# Mutations in a minibinder directed against BH3794

The target was the BH3794 protein from Bacillaceae.

Target sequence: MHVIKAKDDYTYRHTVGVSILSRLIGTWLKLDEVILKELTLGAVLHDIGKVEIPDAILNKPGALTKDEYRIIQDHTVKGYRIIQESGIYSDTVALMALEHHEREDGTGYPYQKTRNEIHLLSKILAVADVFHAMTSDRIYRKGMALYDVLLQMRQDRFGKLEPRITDFFVRRFMEQCIGSKARLNDGSRVEIVFIPYENPICPIVKQGTNYIDLRMSPLYIQELIPVTVKV

Starting minibinder: MKEIDLNDLEQLEFFYALIDREIDRLEDDDDDDASEVIKKLKKLRDKVIKKIFKIVLNPPKNADSDEIADAVIEALDKFLKEVVEILK

Modelled complex:
């Protein structure tokens, strides 16, 4: 079945990127291997329902009408149905397709579920999905800088995404950047050396022999440069 | 610069999360070698995408969800290692 063949390249790339990121978050949360397998499958299959959304709506440039937006939202229910009708995958995997756009405060879709109604694996997927979507380029817009996405996700954790998973993700992401470079708003390049517990988005950085605590400085990170790999 | 341990899945996954966006970006770069590396990465990613969706949509007869997950994870792990090898 060529279910996603007609969709743009973003949908394919998004799925692989989200599956890798979801498993990383699950690993950071120390989920066992059985649960990580479900998480990975759910992440791979989460957008399968988009095969039943008309291309003219899914790939429409510019603002969607209210009805068009509602039609796109149906990919959650359609994905759930496709997965369930296969008879192969667990109900959890199907729930992840259904729930990955639900939000803790009930503002999500399709059923406005709240925190106690959303499966844990769907919450992990939602964090991975949001991060990947915000950092990724699309035909219609450029993705956000990694640091700016982390800032925005911290803000969203106060009612939309699961706050402990989101905070943990941001902290672990910044911790993985220790030893890597960053560019500050004054153009200087610094090394990230320490992630404060109370404010992981404002590290202590090193410029030459000088240490700068970004919590106490007007300087801020403009761009993370976590790895330099050359051919 | 942080060195990546190919036996550490967490490092491989984090590394990919960082470069995923770079693979898709149109970089104004006068270095033709960087362009060829990006082309190799795109081809590799296209290959793993096709493999994964074949596995999940057309699994072997009588394969259960656990066997399908194992095949997907194996494909992803191989992909991550190959990405690092291309970038060495």
């Amino acid at each position: 079945m060529h279910v996603i063949k007609a969709k743009d390249d973003y949908t394919y790339r998004h799925t692989v990127g989200v599956s890798i990121l979801s498993r990383l978050i699950g690993t950071w949360l120390k989920l066992d291997e059985v649960i990580l397998k479900e998480l990975t499958l759910g992440a791979v299959l989460h957008d399968i329902g988009k095969v039943e959304i008309p291309d003219a709506i899914l790939n429409k440039p510019g603002a969607l009408t209210k009805d068009e937006y509602r039609i796109i939202q149906d990919h959650t229910v359609k994905g759930y149905r496709i997965i369930q009708e296969s008879g192969i995958y667990s109900d959890t995997v199907a729930l992840m397709a259904l729930e990955h756009h639900e939000r803790e405060d009930g503002t999500g879709y399709p059923y406005q579920k709240t925190r106690n109604e959303i499966h844990l694996l769907s919450k992990i997927l939602a964090v991975a999905d949001v991060f990947h979507a915000m950092t990724s380029d699309r035909i219609y817009r450029k993705g956000m800088a990694l640091y700016d996405v982390l800032l925005q996700m911290r803000q969203d954790r106060f009612g939309k995404l699961e706050p402990r998973i989101t905070d943990f993700f941001v902290r672990r992401f910044m911790e993985q950047c220790i030893g890597s470079k960053a560019r500050l708003n004054d153009g200087s390049r610094v090394e990230i050396v320490f992630i404060p517990y109370e404010n992981p988005i404002c590290p202590i950085v090193k410029q030459g022999t000088n240490y700068i605590d970004l919590r106490m400085s007007p300087l801020y990170i403009q761009e993370l440069i976590p790895v330099t790999v050359k051919v | 610069m942080k060195e990546i341990d190919l036996n550490d899945l967490e490092q491989l996954e984090f590394f990919y999360a960082l470069i995923d966006r770079e693979i898709d970006r149109l970089e104004d770069d006068d270095d033709d070698d960087a362009s060829e590396v990006i082309k190799k990465l795109k081809k590799l990613r296209d290959k793993v995408i096709k493999k994964i969706f074949k596995i999940v949509l057309n699994p072997p007869k009588n394969a259960d969800s656990d066997e399908i997950a194992d095949a997907v994870i194996e494909a992803l792990d191989k992909f991550l290692k190959e990405v690092v090898e291309i970038l060495k």

Every structure and every effect on binding described here was predicted by computation rather than measured.

## Phe14Tyr/Arg45Asn

The Phe14Tyr/Arg45Asn mutant was predicted to diminish binding, so the starting design remained the reference, the best design so far. In the binder's first helix, Phe14 had lain against target Leu24, Trp28, Phe173 and Gln176. Tyrosine kept the latter pair and reached Val227 but left Leu24 and Trp28. In the second helix, Asn45 only grazed target Arg13, against which Arg45 had rested despite their like charges. A hydroxyl may suit the largely nonpolar site of residue 14 poorly, but either mutation could have been responsible.

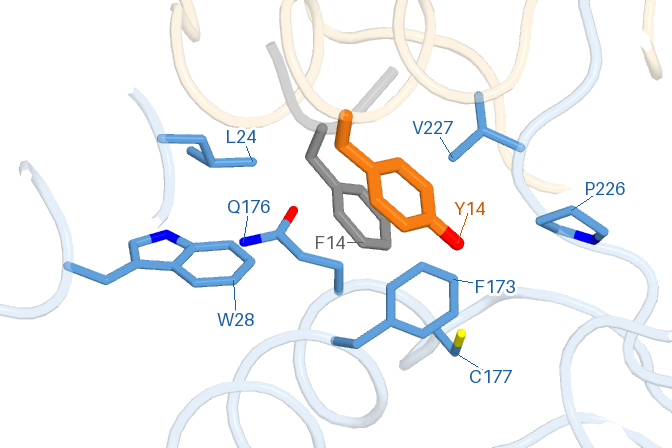
Phe14Tyr near target Leu24, Trp28, Phe173 and Gln176, with the old side chain in gray, the new one in orange and target residues in blue. Only one of the repeated predictions is pictured each time, with dashes for its possible hydrogen bonds; the text follows the consensus of the predictions, so the two can differ.

## Phe53Glu/Ser65Trp

Phe53Glu/Ser65Trp was predicted to be severely damaging. Phe53, in the second helix, had packed against target Ile4, Tyr12 and Thr15, while Ser65, in the third, had adjoined target Tyr89. The mutant could not be placed reliably on the target, leaving its contacts unknown. Burying a charge at 53 or crowding position 65 could each explain the result.

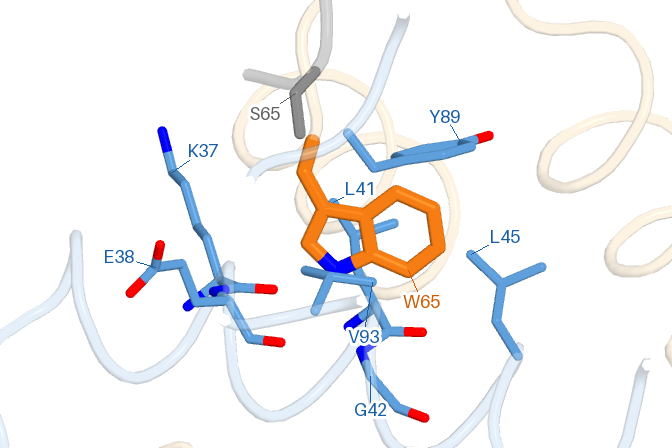
Ser65Trp, overlaid on the reference pose, near target Lys37, Leu41, Leu45 and Tyr89.

## Ile68Trp

On its own, Ile68Trp was predicted to diminish binding sharply. The isoleucine, in the third helix, had rested on target Tyr89, and with tryptophan no dependable binding arrangement emerged. Since both side chains are hydrophobic, the likely problem was the bulk of the rigid indole ring.

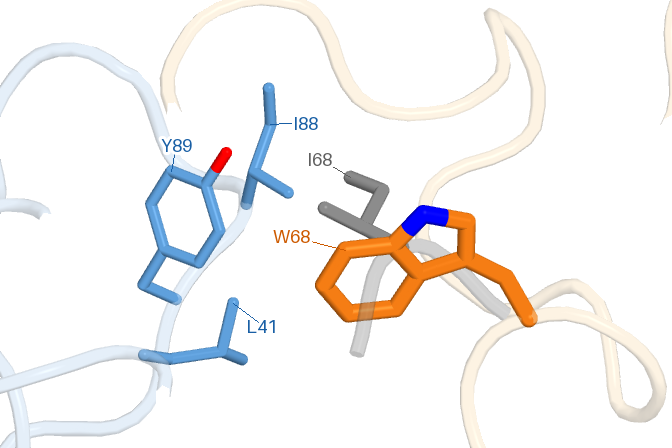
Ile68Trp, superimposed on the reference pose, with target Leu41, Ile88 and Tyr89.

## Asp24Glu/Ser65Gly

The Asp24Glu/Ser65Gly pair was predicted to be tolerated, and the reference stood. Binder Asp24, in the first helix, had formed a salt bridge with target Arg13, whereas the longer glutamate merely brushed target Asp137. Gly65 exchanged the serine's contact with target Tyr89 for a hydrogen bond between its backbone and that of target Ile88. Neither original contact appeared essential, although gains may have offset losses.

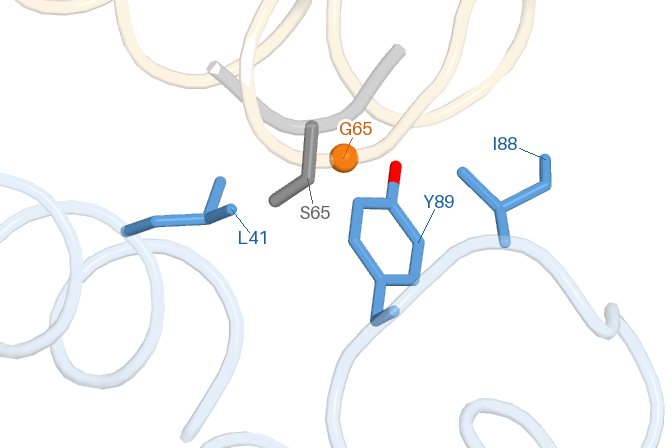
Ser65Gly beside target Leu41, Ile88 and Tyr89.

## Phe14Ile/Leu57Ile

Predicted binding was essentially unchanged by Phe14Ile/Leu57Ile. Ile14 retained target Leu24 and Gln176 but lost the aromatic partners Trp28 and Phe173. At the end of the second helix, Ile57 kept target Ile48 and traded Val3 for Ile4. New hydrogen bonds from binder Lys2 and the Ala17 backbone may have compensated. Position 14 apparently did not need a ring, and, unlike tyrosine, isoleucine stayed nonpolar and remained on Leu24.

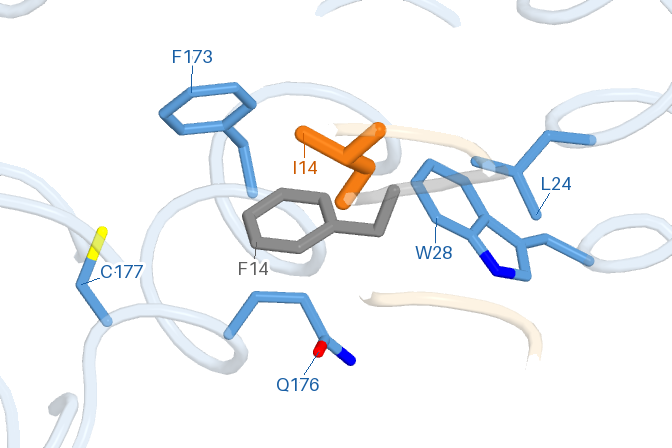
Phe14Ile among target Leu24, Trp28, Phe173 and Gln176.

## Lys2Arg/Leu18Lys

Lys2Arg/Leu18Lys was predicted to be neutral. Lys2, in the binder's N-terminal loop, had no persistent partner, and arginine only skimmed target Gln176, Ile178 and Gly179. In the first helix, lysine gave up the packing of Leu18 against target Phe173 and Pro226, as might be expected of a charged residue on a nonpolar surface. Binder Phe15 and Arg21 also lost interactions, and the contacts did not explain why this cost so little.

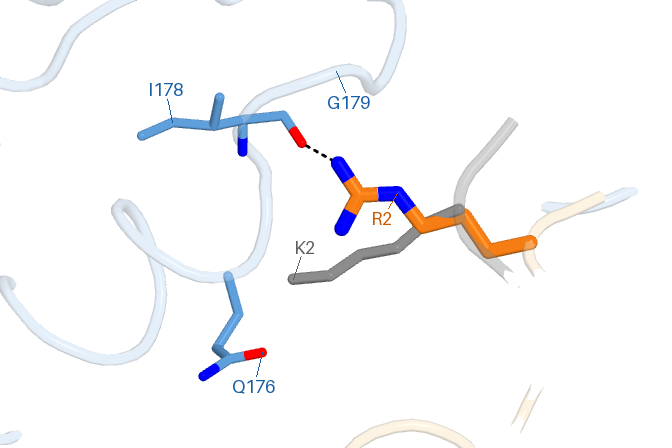
Lys2Arg next to target Gln176, Ile178 and Gly179.

## Lys2Leu

The single mutation Lys2Leu was predicted to be tolerated. Leucine gave the loop a hydrophobic contact with target Val227, which binder Leu18 now also reached, and binder Glu3 formed a salt bridge with target Lys230. These additions brought no clear advantage, perhaps because a mobile terminus gains little from being pinned down.

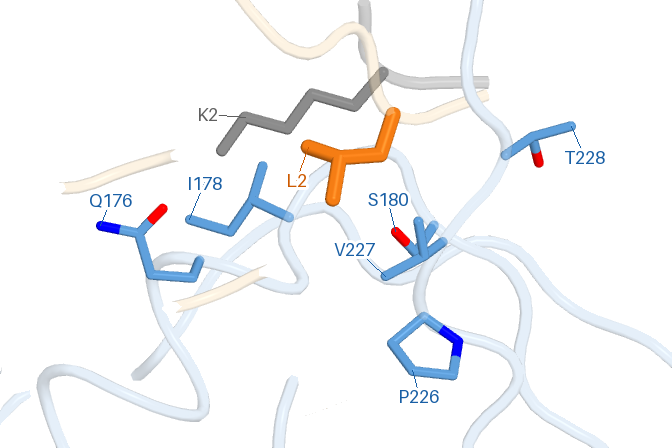
Lys2Leu with target Pro226, Val227 and Thr228.

## Ala17Ile

Ala17Ile was predicted to boost binding, and this mutant became the reference. Alanine, in the first helix, had scarcely reached target Leu21. Isoleucine packed against both Ile20 and Leu21 of the target, and binder Arg21 gained contact with target Thr135. The larger, branched side chain probably filled hydrophobic space that a methyl group had left empty.

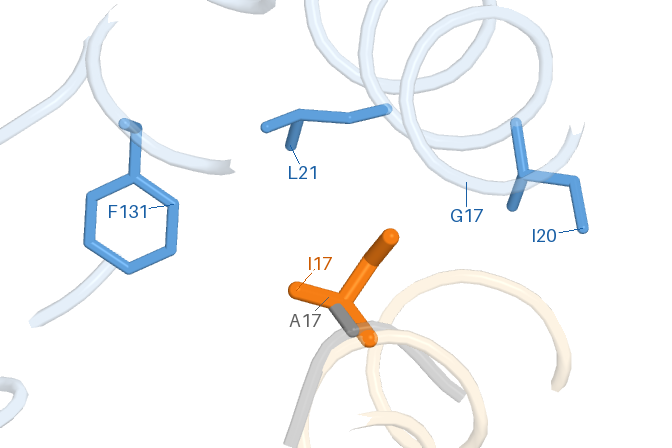
Ala17Ile near target Gly17, Ile20, Leu21 and Phe131.

## Phe15Arg/Ile19Leu

Against the new reference, Phe15Arg/Ile19Leu had little predicted effect on binding. Both positions lay in the first helix. Phe15 now only grazed target Val227, and arginine made similarly faint contact with Val227 and Thr228. Neither residue at 19 engaged the target consistently. Their peripheral location probably explained the tolerance, even though binder Asp20 lost its hydrogen bond to target His132.

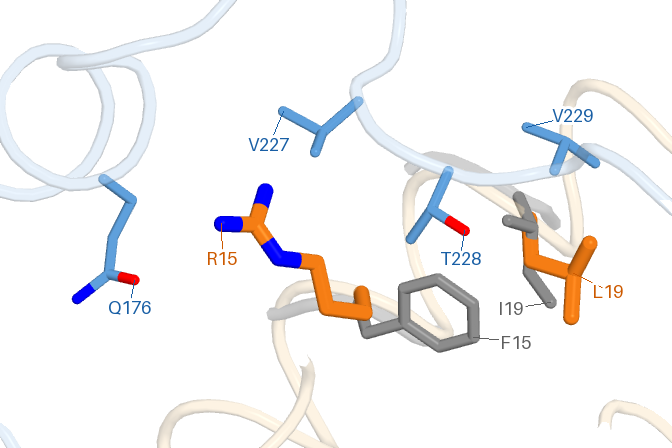
Phe15Arg/Ile19Leu with target Gln176, Val227, Thr228 and Val229.

## Leu57Ile/Leu76Glu

Leu57Ile/Leu76Glu was predicted to be tolerated, without displacing the reference. Residue 57 kept target Ile48 but lost target Ile4. In the third helix, Glu76 preserved the leucine's contact with target Ile20 while adding a hydrogen bond to Ser19 and a salt bridge to Arg23. These polar partners may have repaid the cost of bringing a carboxylate to the edge of a hydrophobic patch.

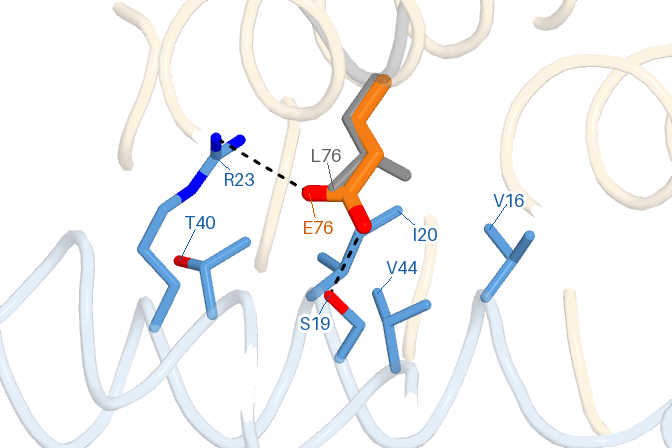
Leu76Glu beside target Ser19, Ile20 and Arg23.

## Lys2Leu/Ile49Val

No appreciable change in binding was predicted for Lys2Leu/Ile49Val. In this reference, Lys2 hydrogen-bonded to the backbone of target Gln176, and leucine replaced that bond with packing on Val227. In the second helix, the shorter Val49 lost target Arg13 but kept Tyr12 and Val16, suggesting that these were the more important partners.

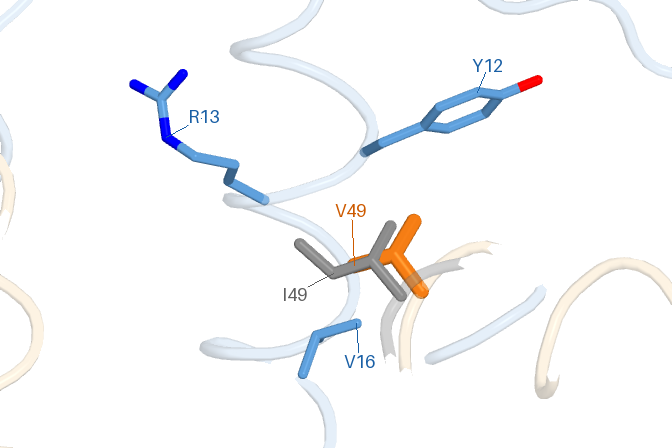
Ile49Val with target Tyr12, Arg13 and Val16.

## Glu10Lys

The charge reversal Glu10Lys was predicted to be tolerated. Glu10, early in the first helix, had made a hydrogen bond to target Trp28 and a salt bridge to Arg172. Lysine lost both and placed a positive charge near that arginine, but still lay against target Leu24 and Trp28 and added Thr27. Packing by the aliphatic stem may have mattered more than the charge.

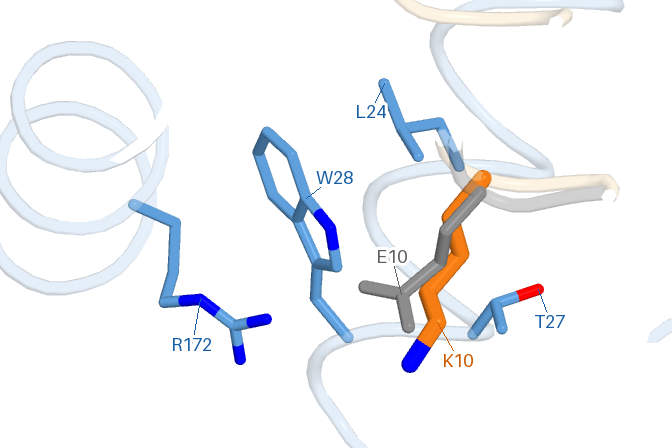
Glu10Lys near target Leu24, Thr27, Trp28 and Arg172.

## Glu13Asp/Asp77Glu

Glu13Asp/Asp77Glu left predicted binding about where it was. The original acids, in the first and third helices, had both formed salt bridges with target Arg23. Asp13 maintained its bridge and its packing on target Ile20 and Leu24, while Glu77 made only marginal contact with the arginine. The surviving bridge may have sufficed.

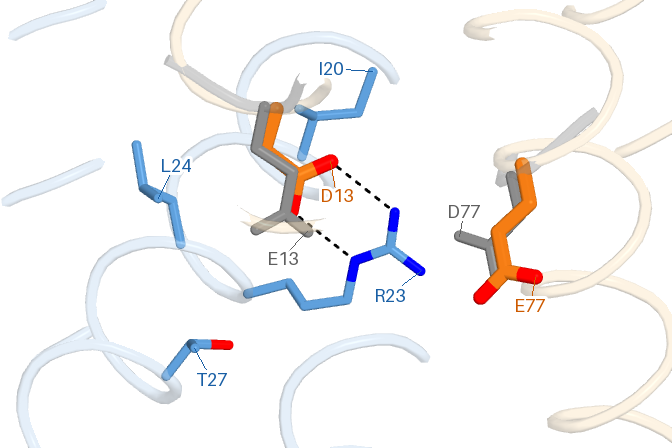
Glu13Asp/Asp77Glu around target Ile20, Arg23, Leu24 and Thr27.

## Asp20Ser

For Asp20Ser, the predicted effect was negligible. The shorter serine, in the first helix, lost the aspartate's hydrogen bond to target His132 and found no lasting replacement. Binder Glu27 meanwhile gained a salt bridge with target Arg13, so the lost bond was either minor or compensated.

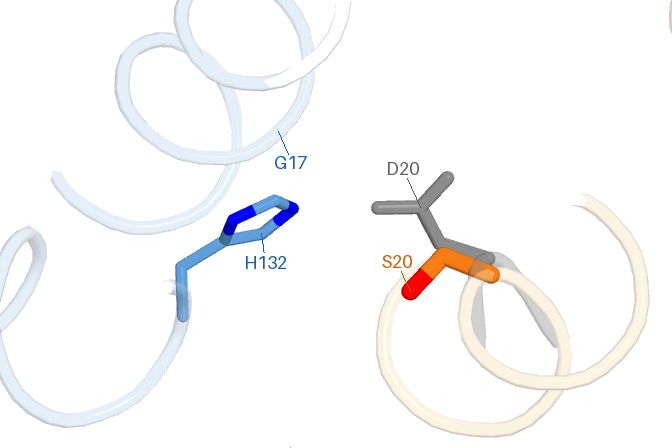
Asp20Ser with target Gly17 and His132.

## Asp33Ser/Ile49Leu

Asp33Ser/Ile49Leu was predicted to be advantageous and became the reference. Both positions lay in the second helix, where residue 33 had no stable target contact before or after. Leu49 kept target Tyr12 and Val16 and exchanged Arg13 for Thr15. Binder Arg45 and Val48 now also packed on target Val16, and Arg45 no longer sat close to the like-charged Arg13, although binder Arg25 lost its bonds to target Asp137 and Gly143. Leucine's different branching may have seated the helix better, but an indirect contribution from Ser33 could not be excluded.

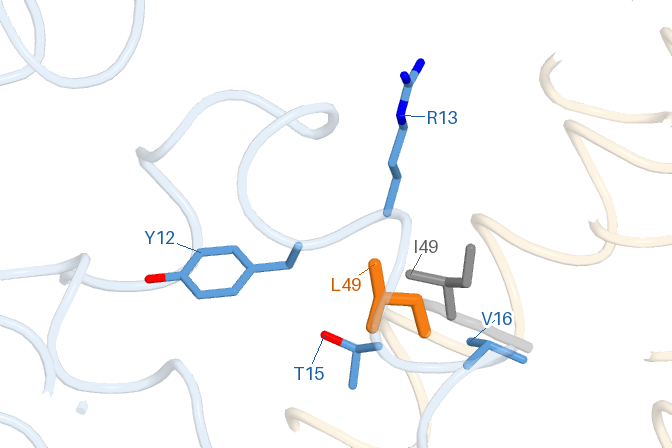
Ile49Leu among target Tyr12, Arg13, Thr15 and Val16.

## The resulting design and the target's preferences

The best design overall carried Ala17Ile/Asp33Ser/Ile49Leu. It was predicted to bind better than the starting design, through a confidently modelled interface.

Final sequence: MKEIDLNDLEQLEFFYILIDREIDRLEDDDDDSASEVIKKLKKLRDKVLKKIFKIVLNPPKNADSDEIADAVIEALDKFLKEVVEILK

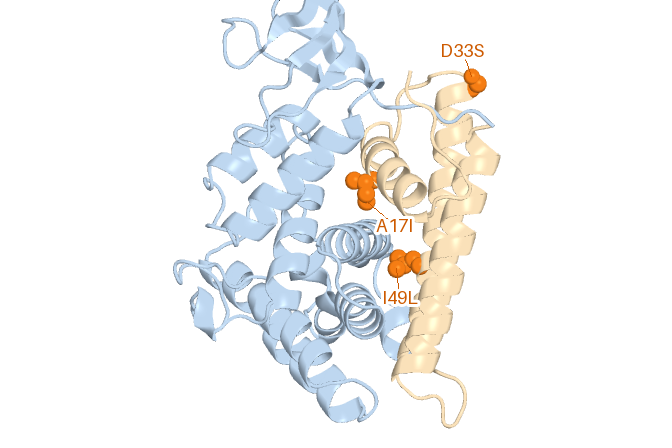
The final complex, with the target in pale blue, the binder in pale orange and the mutated side chains as orange spheres.

The predictions favored close hydrophobic packing along the target helix bearing Tyr12, Val16, Ile20, Leu21 and Leu24. The clearest preference was for isoleucine over alanine at binder position 17. Position 49 suited an aliphatic residue, with leucine in the best design, and position 14 accepted phenylalanine or isoleucine. The models also supported retaining binder Phe53 against target Tyr12, and Ile68 and a small residue at 65 beside target Tyr89.

Individual salt bridges and hydrogen bonds from binder positions 10, 20, 24 and 77 appeared dispensable, and mutations at 2, 15 and 19 offered no predicted gain. The predictions argued most directly against tryptophan at 68. They also disfavored Phe53Glu/Ser65Trp strongly and Phe14Tyr/Arg45Asn plainly, although the responsible member of each pair remained unresolved.